The target is a bacterial NADH-quinone oxidoreductase subunit C, part of respiratory complex I. Its site spans several strands, a helical patch and a long stretch of loops. The binder is an 82-residue minibinder.

Target sequence: MTEREIFDVLKDKFVDRVIDFNENVDPWIRVRADAIADVAEYLHDDDQMKFESLMCLSGVDFPEHLTVVYHLYSTPNAQKVTLKVEVEREDPHIPTVENVWHVANWHERETYDMFGIVFDGHSDPRRILCPDDWQGFPLRKDYEVQKYYHGIRVEV

Starting binder: GDDWYPEYFRDRMERYIELARIFAKLGNYRYEYLIYRFLRKAKFLYKENKEVIEKFIREVFPDENDELYQKFLRILKKVFNS

Here is the predicted structure of the unmutated complex.
């Protein structure tokens, strides 16, 4: 199926929880945060979908919201799709998909570590790149590094 | 949208470079893994176009003798060999 055809199927099944389709050079489907786990499970398990591969999971910082981006591939069906989920900047929460794709475990920890997006239900929600006691989330646009870390000057 | 436009990618790379310098100063061995993770995402997002990624790296580093610049290029080579 094409990415538009995949969107049409998701829209029919999930209705208002699948928001819209962006038909650009790199198309994507916008999904509500409260639906991502259900949509992910459907895309993984359905015989016409068979998205066994999470190729990339990324965070993005926009002025109005944060976004989680999922790049999916199905080898059996030779098809791809991109999902985007917008979350609030002040209280960014999204359900984990680690039980759908095990590789999401480390991708979600990395996204939390860098952006502060909390993945609800994650089995090990700790920082993975920064030290555990590091202040702030380095890829946030409003991030300013602390002056000292354990007595060592780390910024001017 | 286009979350990985050249302007946003360059800003993201500059932040990774700053963080990598800090971690190197602190003796945090994870700074190379941070670079590796960033370049793996870049490889995917720029459709495996190594030359474009190298161009961005060169544009961000003012001094080609910078040890961190050389490390980015070395890790980029590893990323494209896997």
């Amino acid at each position: 199926m094409t990415e538009r055809e995949i969107f049409d199927v998701l829209k029919d099944k999930f209705v208002d929880r699948v928001i819209d389709f962006n038909e650009n050079v790199d198309p994507w489907i916008r999904v509500r945060a409260d639906a991502i786990a259900d949509v992910a499970e459907y895309l993984h398990d359905d015989d016409q979908m068979k998205f066994e591969s999470l190729m990339c999971l990324s965070g993005v910082d926009f002025p109005e919201h944060l976004t989680v981006v999922y790049h999916l591939y199905s080898t059996p069906n030779a098809q791809k799709v991109t999902l985007k989920v917008e979350v609030e900047r002040e209280d960014p929460h999204i359900p984990t998909v680690e039980n759908v794709w095990h590789v999401a475990n480390w991708h979600e920890r990395e996204t939390y570590d860098m952006f502060g997006i909390v993945f609800d239900g994650h089995s090990d929600p700790r920082r993975i790149l920064c030290p555990d006691d590091w202040q702030g989330f380095p890829l946030r646009k409003d991030y300013e590094v602390q002056k000292y870390y354990h007595g060592i000057r780390v910024e001017v | 949208g286009d979350d990985w436009y050249p302007e946003y990618f360059r800003d993201r790379m500059e932040r990774y470079i700053e963080l990598a310098r800090i971690f190197a100063k602190l003796g945090n061995y994870r700074y190379e893994y941070l670079i590796y993770r960033f370049l793996r995402k870049a490889k995917f997002l720029y459709k495996e176009n190594k030359e474009v990624i190298e161009k961005f790296i060169r544009e961000v580093f003012p001094d080609e003798n910078d040890e961190l610049y050389q490390k980015f290029l070395r890790i980029l080579k590893k990323v494209f060999n896997s």

Binder helix 1 runs along the target's loops, from L139 past W134 to V154. Helix 2 crosses target L129 and the acidic E110 and reaches the strands around C56 and H71. All structures and binding changes here come from a prediction model, with nothing measured. Each mutant is built on the working design, the best one so far, and compared with it. Swaps always refer to binder residues.

The first mutant is R12Q/L26I/F38L. In helix 1, R12 hydrogen-bonds to the backbone of target G59 and rests on L139, while L26 lies against target Y149, I152 and V154. F38, in helix 2, has no lasting contact. The combination is predicted to benefit binding and becomes the working design. Q12 keeps both of arginine's contacts, I26 keeps Y149 and I152, and L38 stays off the target. Elsewhere, binder Y16 gains a hydrogen bond to target E110 and binder N28 one to the L129 backbone, while a few other contacts lapse. The fit may have shifted favorably, but no single swap can be credited.

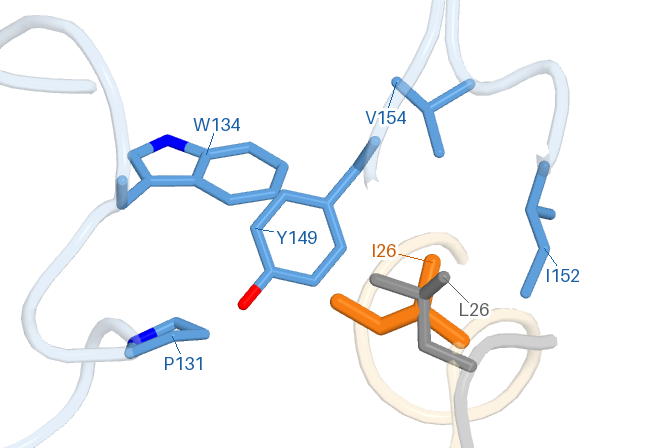
L26I near target Y149, I152 and V154, with the old side chain gray, the new one orange and target residues blue. In every panel, a dashed line is a polar contact in that particular model; the text counts only contacts that most of the models share.

L19A shortens a helix 1 leucine that sits against target M114 and P138. Its predicted affinity falls below that of the working design. Alanine only grazes P138, and the bond from binder Y16 to target E110 is lost. A methyl group is probably too small to fill this hydrophobic spot.

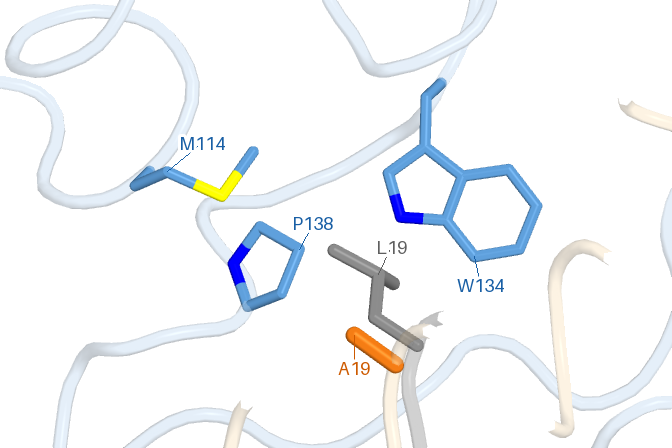
L19A beside target M114, W134 and P138.

D11E/Q12E/R15Y changes three helix 1 residues. D11 brushes target K141, Q12 contacts G59 and L139, and R15 lies along L139 and K141 while bonding to the R140 backbone. The model rates this a severely impaired binder. E11 forms a salt bridge with K141, but E12 and Y15 retain only L139. Glutamate cannot donate a hydrogen bond as glutamine can, and a rigid ring may suit position 15 poorly, though the effects cannot be separated.

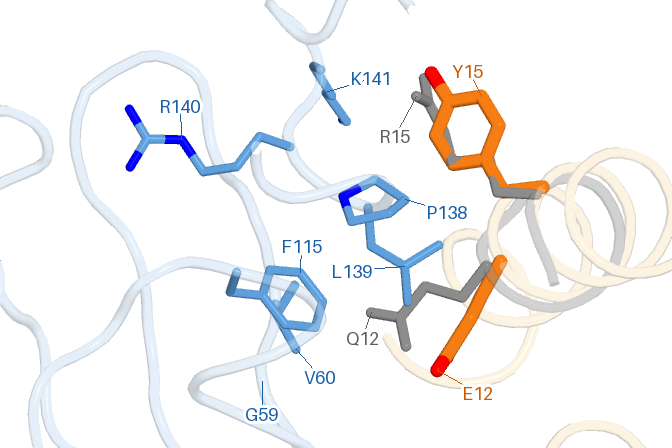
R15Y and Q12E with target G59, L139, R140 and K141.

L19K puts a charge in place of the leucine that meets target M114 and P138. It is predicted to weaken binding greatly. Lysine touches P138 and Y143 but leaves M114, and binder Y16 and R30 each lose a hydrogen bond. A charged tip with no acidic partner is likely costly on this nonpolar patch.

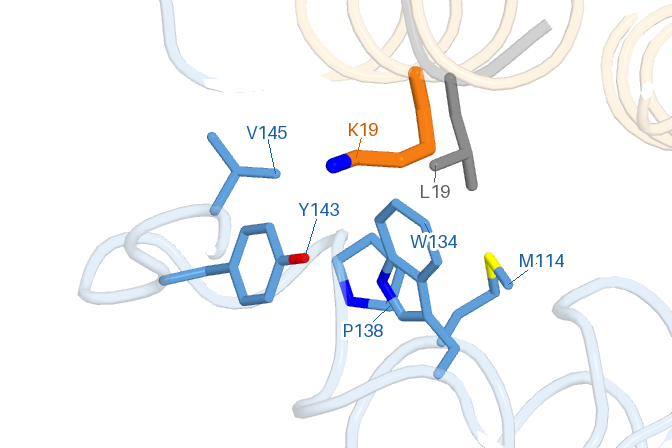
L19K among target M114, P138 and Y143.

R15K exchanges one basic residue for another where arginine touches target L139, K141 and the R140 backbone. In silico, this should not alter affinity, and the working design keeps R15. Lysine holds only L139, which suggests that the other contacts contribute little.

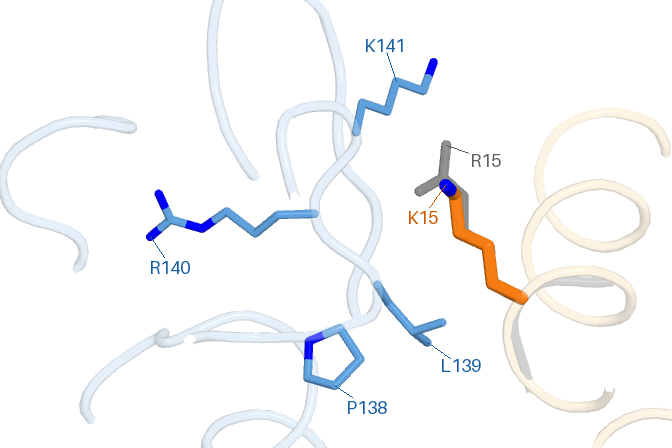
R15K next to target L139, R140 and K141.

L76K lies in helix 4, where the leucine makes no regular contact with the target. The mutant ranks above the working design for predicted binding and replaces it, so K76 joins Q12, I26 and L38. Lysine is also clear of the target, and binder N28 and Y33 actually lose contacts. The interface does not explain this gain.

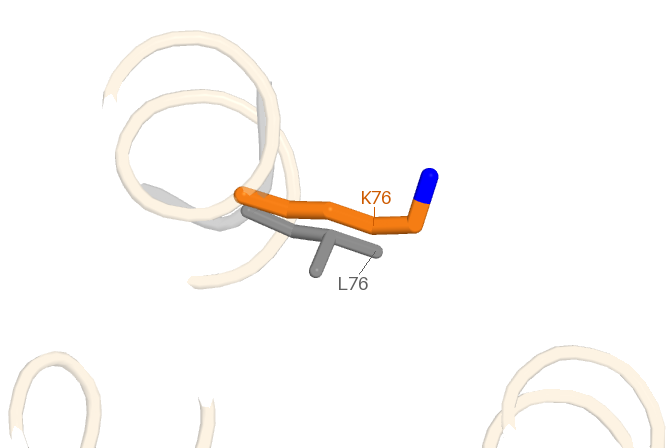
L76K, with no target residue close enough to be drawn.

D3N/Y8H/R15Q alters the N-terminal loop and helix 1. D3 sits near the like-charged target D26, Y8 rests on V60, and R15 contacts L139 and the R140 backbone. For predicted binding the set is inconsequential, and it is not kept. N3 hydrogen-bonds to D26, H8 adds F62, and Q15 keeps L139 while bonding to the P138 backbone. Position 15 appears not to need a charge, although opposing effects could cancel here.

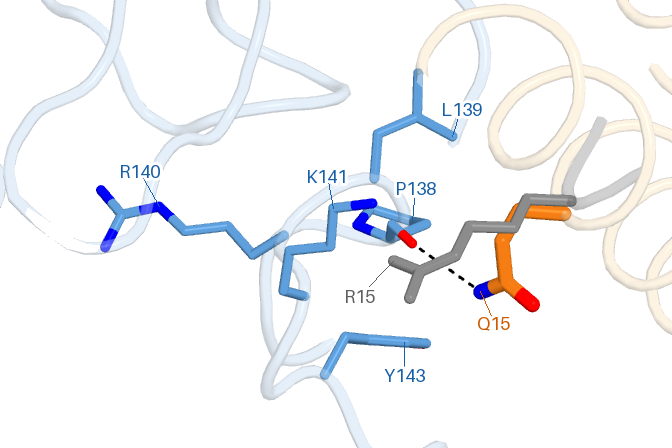
R15Q alongside target P138, L139 and R140.

L34R replaces a helix 2 leucine that leans on target L129. Affinity is expected to sink far below that of the working design. Arginine keeps L129 and forms a salt bridge with E110, but binder K25 loses target I152 and R153, and binder R30 loses I128. The long, charged side chain probably disturbs a close nonpolar fit by more than the salt bridge repays.

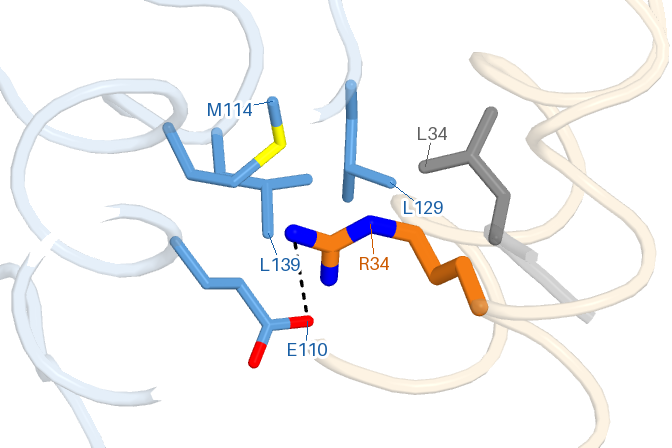
L34R with target E110, M114 and L129.

R37L removes a helix 2 arginine that hydrogen-bonds to target H107 and forms a salt bridge with E110. The prediction is an impaired binder. Leucine nestles against W106, E110 and L129 but can make neither polar interaction. This spot seems to reward a basic hydrogen-bond donor over extra hydrophobic contact.

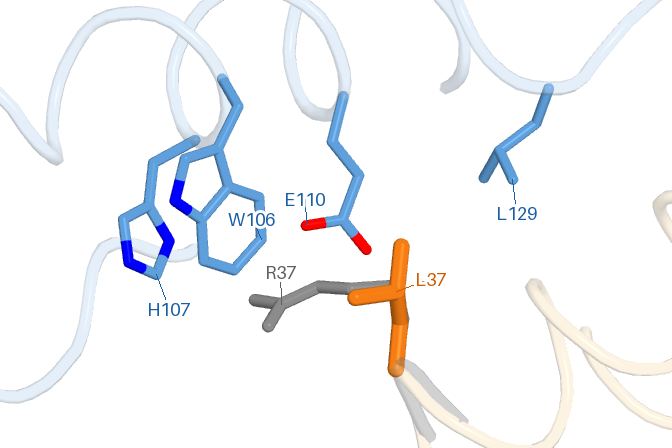
R37L facing target W106, H107, E110 and L129.

G1M adds a side chain at the N-terminus, where glycine has no settled contact. The computation predicts weaker binding. Methionine reaches target F62 and binder Y8 gains a bond to the D61 backbone, while binder R30 loses its bond to the C130 backbone. These small changes give no clear reason for the drop.

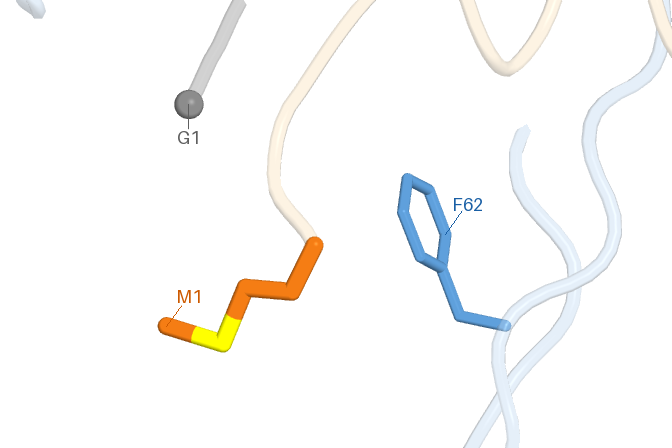
G1M near target F62, with the old binder laid onto the new pose.

R15F/K41N/L45Y touches both interface helices. R15 contacts target L139 and R140, K41 pairs with E110, and L45 rests on H71. In silico, these swaps should lower affinity sharply. F15 keeps L139 and N41 scarcely reaches C56, while Y45 adds C56 and hydrogen bonds to S58 and H71. Binder Q12 also slips off target L139. A ring at position 15 again accompanies a large loss, but the other swaps may share the blame.

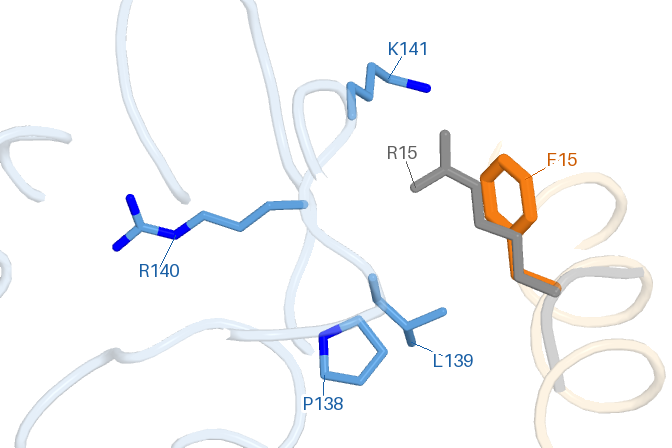
R15F beside target P138, L139 and R140.

R15K is tried again, now with K76 present, at the arginine that contacts target L139 and the R140 backbone. It ranks level with the working design for predicted binding, and R15 stays. Lysine once more keeps only L139, while binder Y8 picks up target K141. A flexible chain lying on L139 seems to be enough.

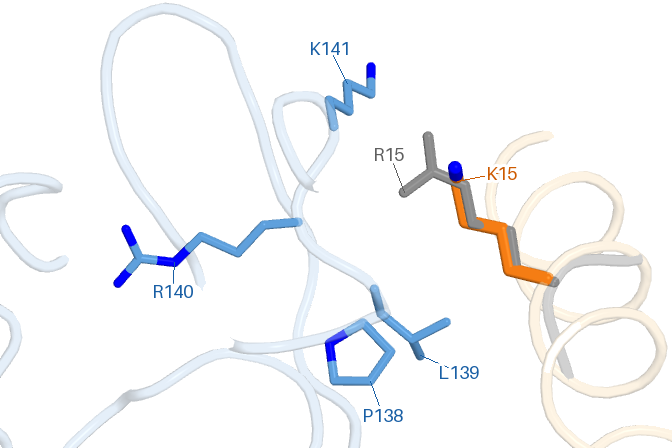
R15K in the K76 background, with target L139, R140 and K141.

Y5E replaces a tyrosine early in helix 1 that hydrogen-bonds to target H71. The swap has no appreciable effect on predicted binding and is not carried forward. Glutamate finds no stable partner, and the salt bridge from binder K41 to target E110 also disappears. Neither interaction appears essential.

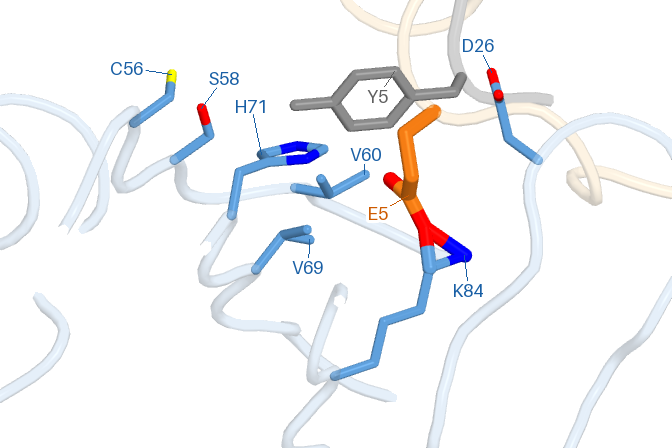
Y5E near target D26, V60 and H71.

Q12R/R30L/Y33D restores the starting arginine where Q12 contacts target G59 and L139, and changes two helix 2 residues. R30 and Y33 both cover target I128 and L129, and R30 also bonds to the C130 backbone. Predicted affinity drops below that of the working design. R12 matches glutamine's contacts, but L30 keeps only L129 and D33 hardly reaches it. Binder R37 and K41 also lose their salt bridges to target E110, so a loosened helix 2 is the likelier cause.

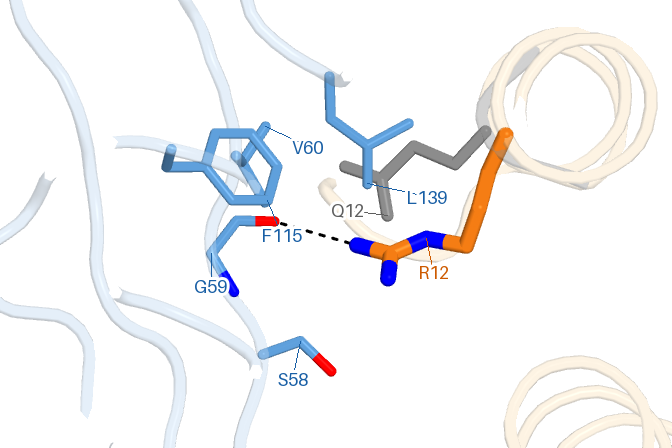
Q12R with target G59, V60 and L139.

L19F/R30L/F44L changes L19, which meets target M114 and P138; R30, on target I128, L129 and C130; and F44, which lies in helix 2 against target M55, C56 and H71. The modelled result is a much poorer binder. L44 keeps all its partners, L30 keeps only L129, and F19 trades M114 for W134 and Y143. Binder F23 loses target P131 and W134, so the new ring may crowd its neighbor, though L30 and L44 could also contribute.

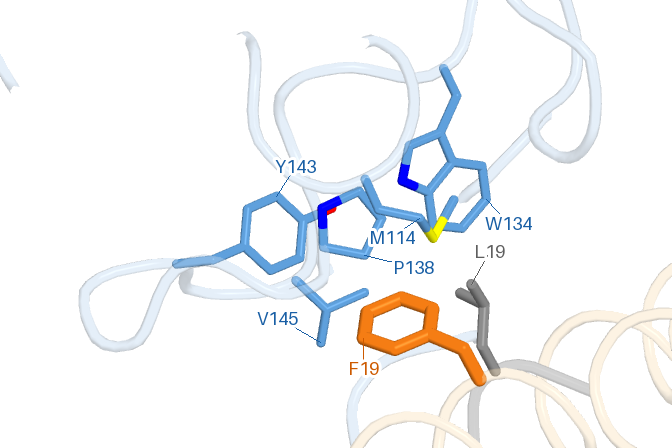
L19F among target M114, W134, P138 and Y143.

Y5H/Q12L/R15K changes three helix 1 residues that hydrogen-bond to the target: Y5 to H71, Q12 to the G59 backbone and R15 to the R140 backbone. It is predicted to weaken binding. All three bonds go, with H5 just skimming D26, and L12 and K15 both resting on L139. Since R15K and Y5E are each neutral alone, suspicion falls on the lost G59 bond, although Q12L is never tested by itself.

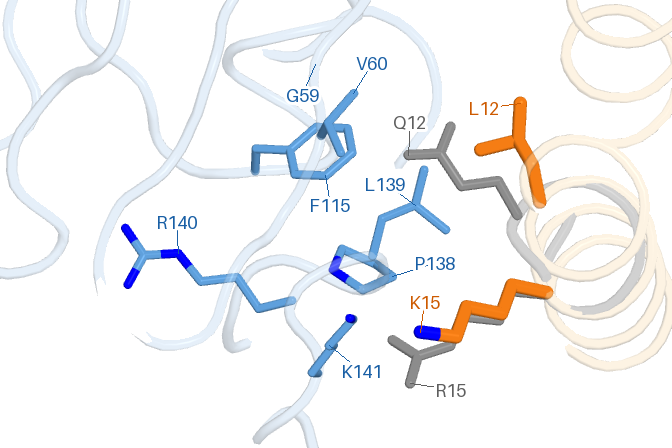
R15K and Q12L next to target G59, L139 and R140.

W4F/Y5E/R30D replaces W4, which sits on target W28 at the start of helix 1; Y5, bonded to target H71; and R30, on target I128, L129 and C130. In silico, affinity should fall. F4 makes only glancing contact with D26 and H71, and neither E5 nor D30 holds the target. Binder K25 and I26 also lose target I152. Y5E is tolerated alone, so the smaller ring at 4 or the short acid at 30 is more likely responsible.

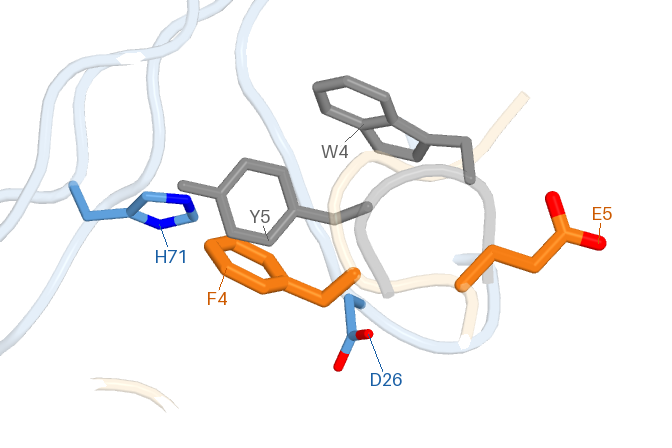
W4F and Y5E near target D26 and H71, with the old binder laid onto the new pose.

L19M/I22L/I26H alters the hydrophobic face of helix 1. L19 meets target M114 and P138, I22 meets W134 and V154, and I26 meets Y149 and I152. The mutant ranks far below the working design for predicted binding. M19 gives up M114 for W134, L22 adds V145 and H26 adds V154, while binder K25 loses target I152 and R153. Side-chain shape and polarity may matter more here than added contacts, though no swap is isolated.

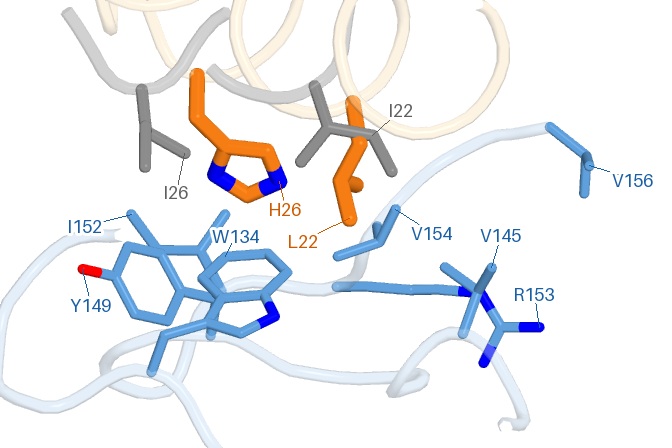
I26H and I22L with target W134, Y149, I152 and V154.

The best design overall is R12Q/L26I/F38L/L76K, which is predicted to bind far better than the start and has a confidently modelled interface.

Final binder: GDDWYPEYFRDQMERYIELARIFAKIGNYRYEYLIYRLLRKAKFLYKENKEVIEKFIREVFPDENDELYQKFLRIKKKVFNS

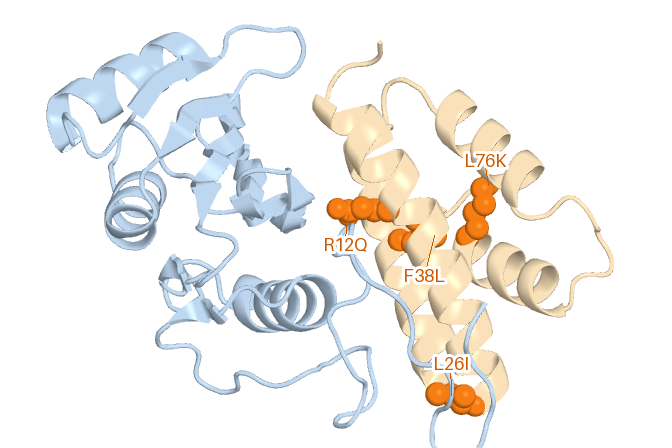
The whole final complex, with the target pale blue, the binder pale orange and the side chains that differ from the start as orange spheres.

For this target, the predictions favor a close hydrophobic fit supported by a few well-placed polar groups. The clearest preferences are leucine at binder position 19 against target M114 and P138, leucine at 34 against target L129, and arginine at 37 to engage target H107 and E110. Every replacement tried at 19 loses M114 and belongs to a mutant with weaker predicted binding.

Evidence from combined swaps also favors keeping a hydrogen-bond donor at 12 for the target's G59 backbone, R30 and Y33 over target I128 and L129, and isoleucines at 22 and 26 against the loops from W134 to V154. Binder F23 and F44 supply aromatic contacts at either end of the site, but neither is tested alone. Position 15 accepts a flexible polar side chain, whether arginine, lysine or apparently glutamine, and position 5 can do without its hydrogen bond. Away from the interface, lysine is preferred to leucine at 76.

The predictions argue against charges at 19 or 34, shrinking 19, a hydrophobic residue at 37, methionine at 1 and, less certainly, rings at 15. A new salt bridge or an extra contact is not enough to make a swap favorable, especially if the existing fit is disturbed.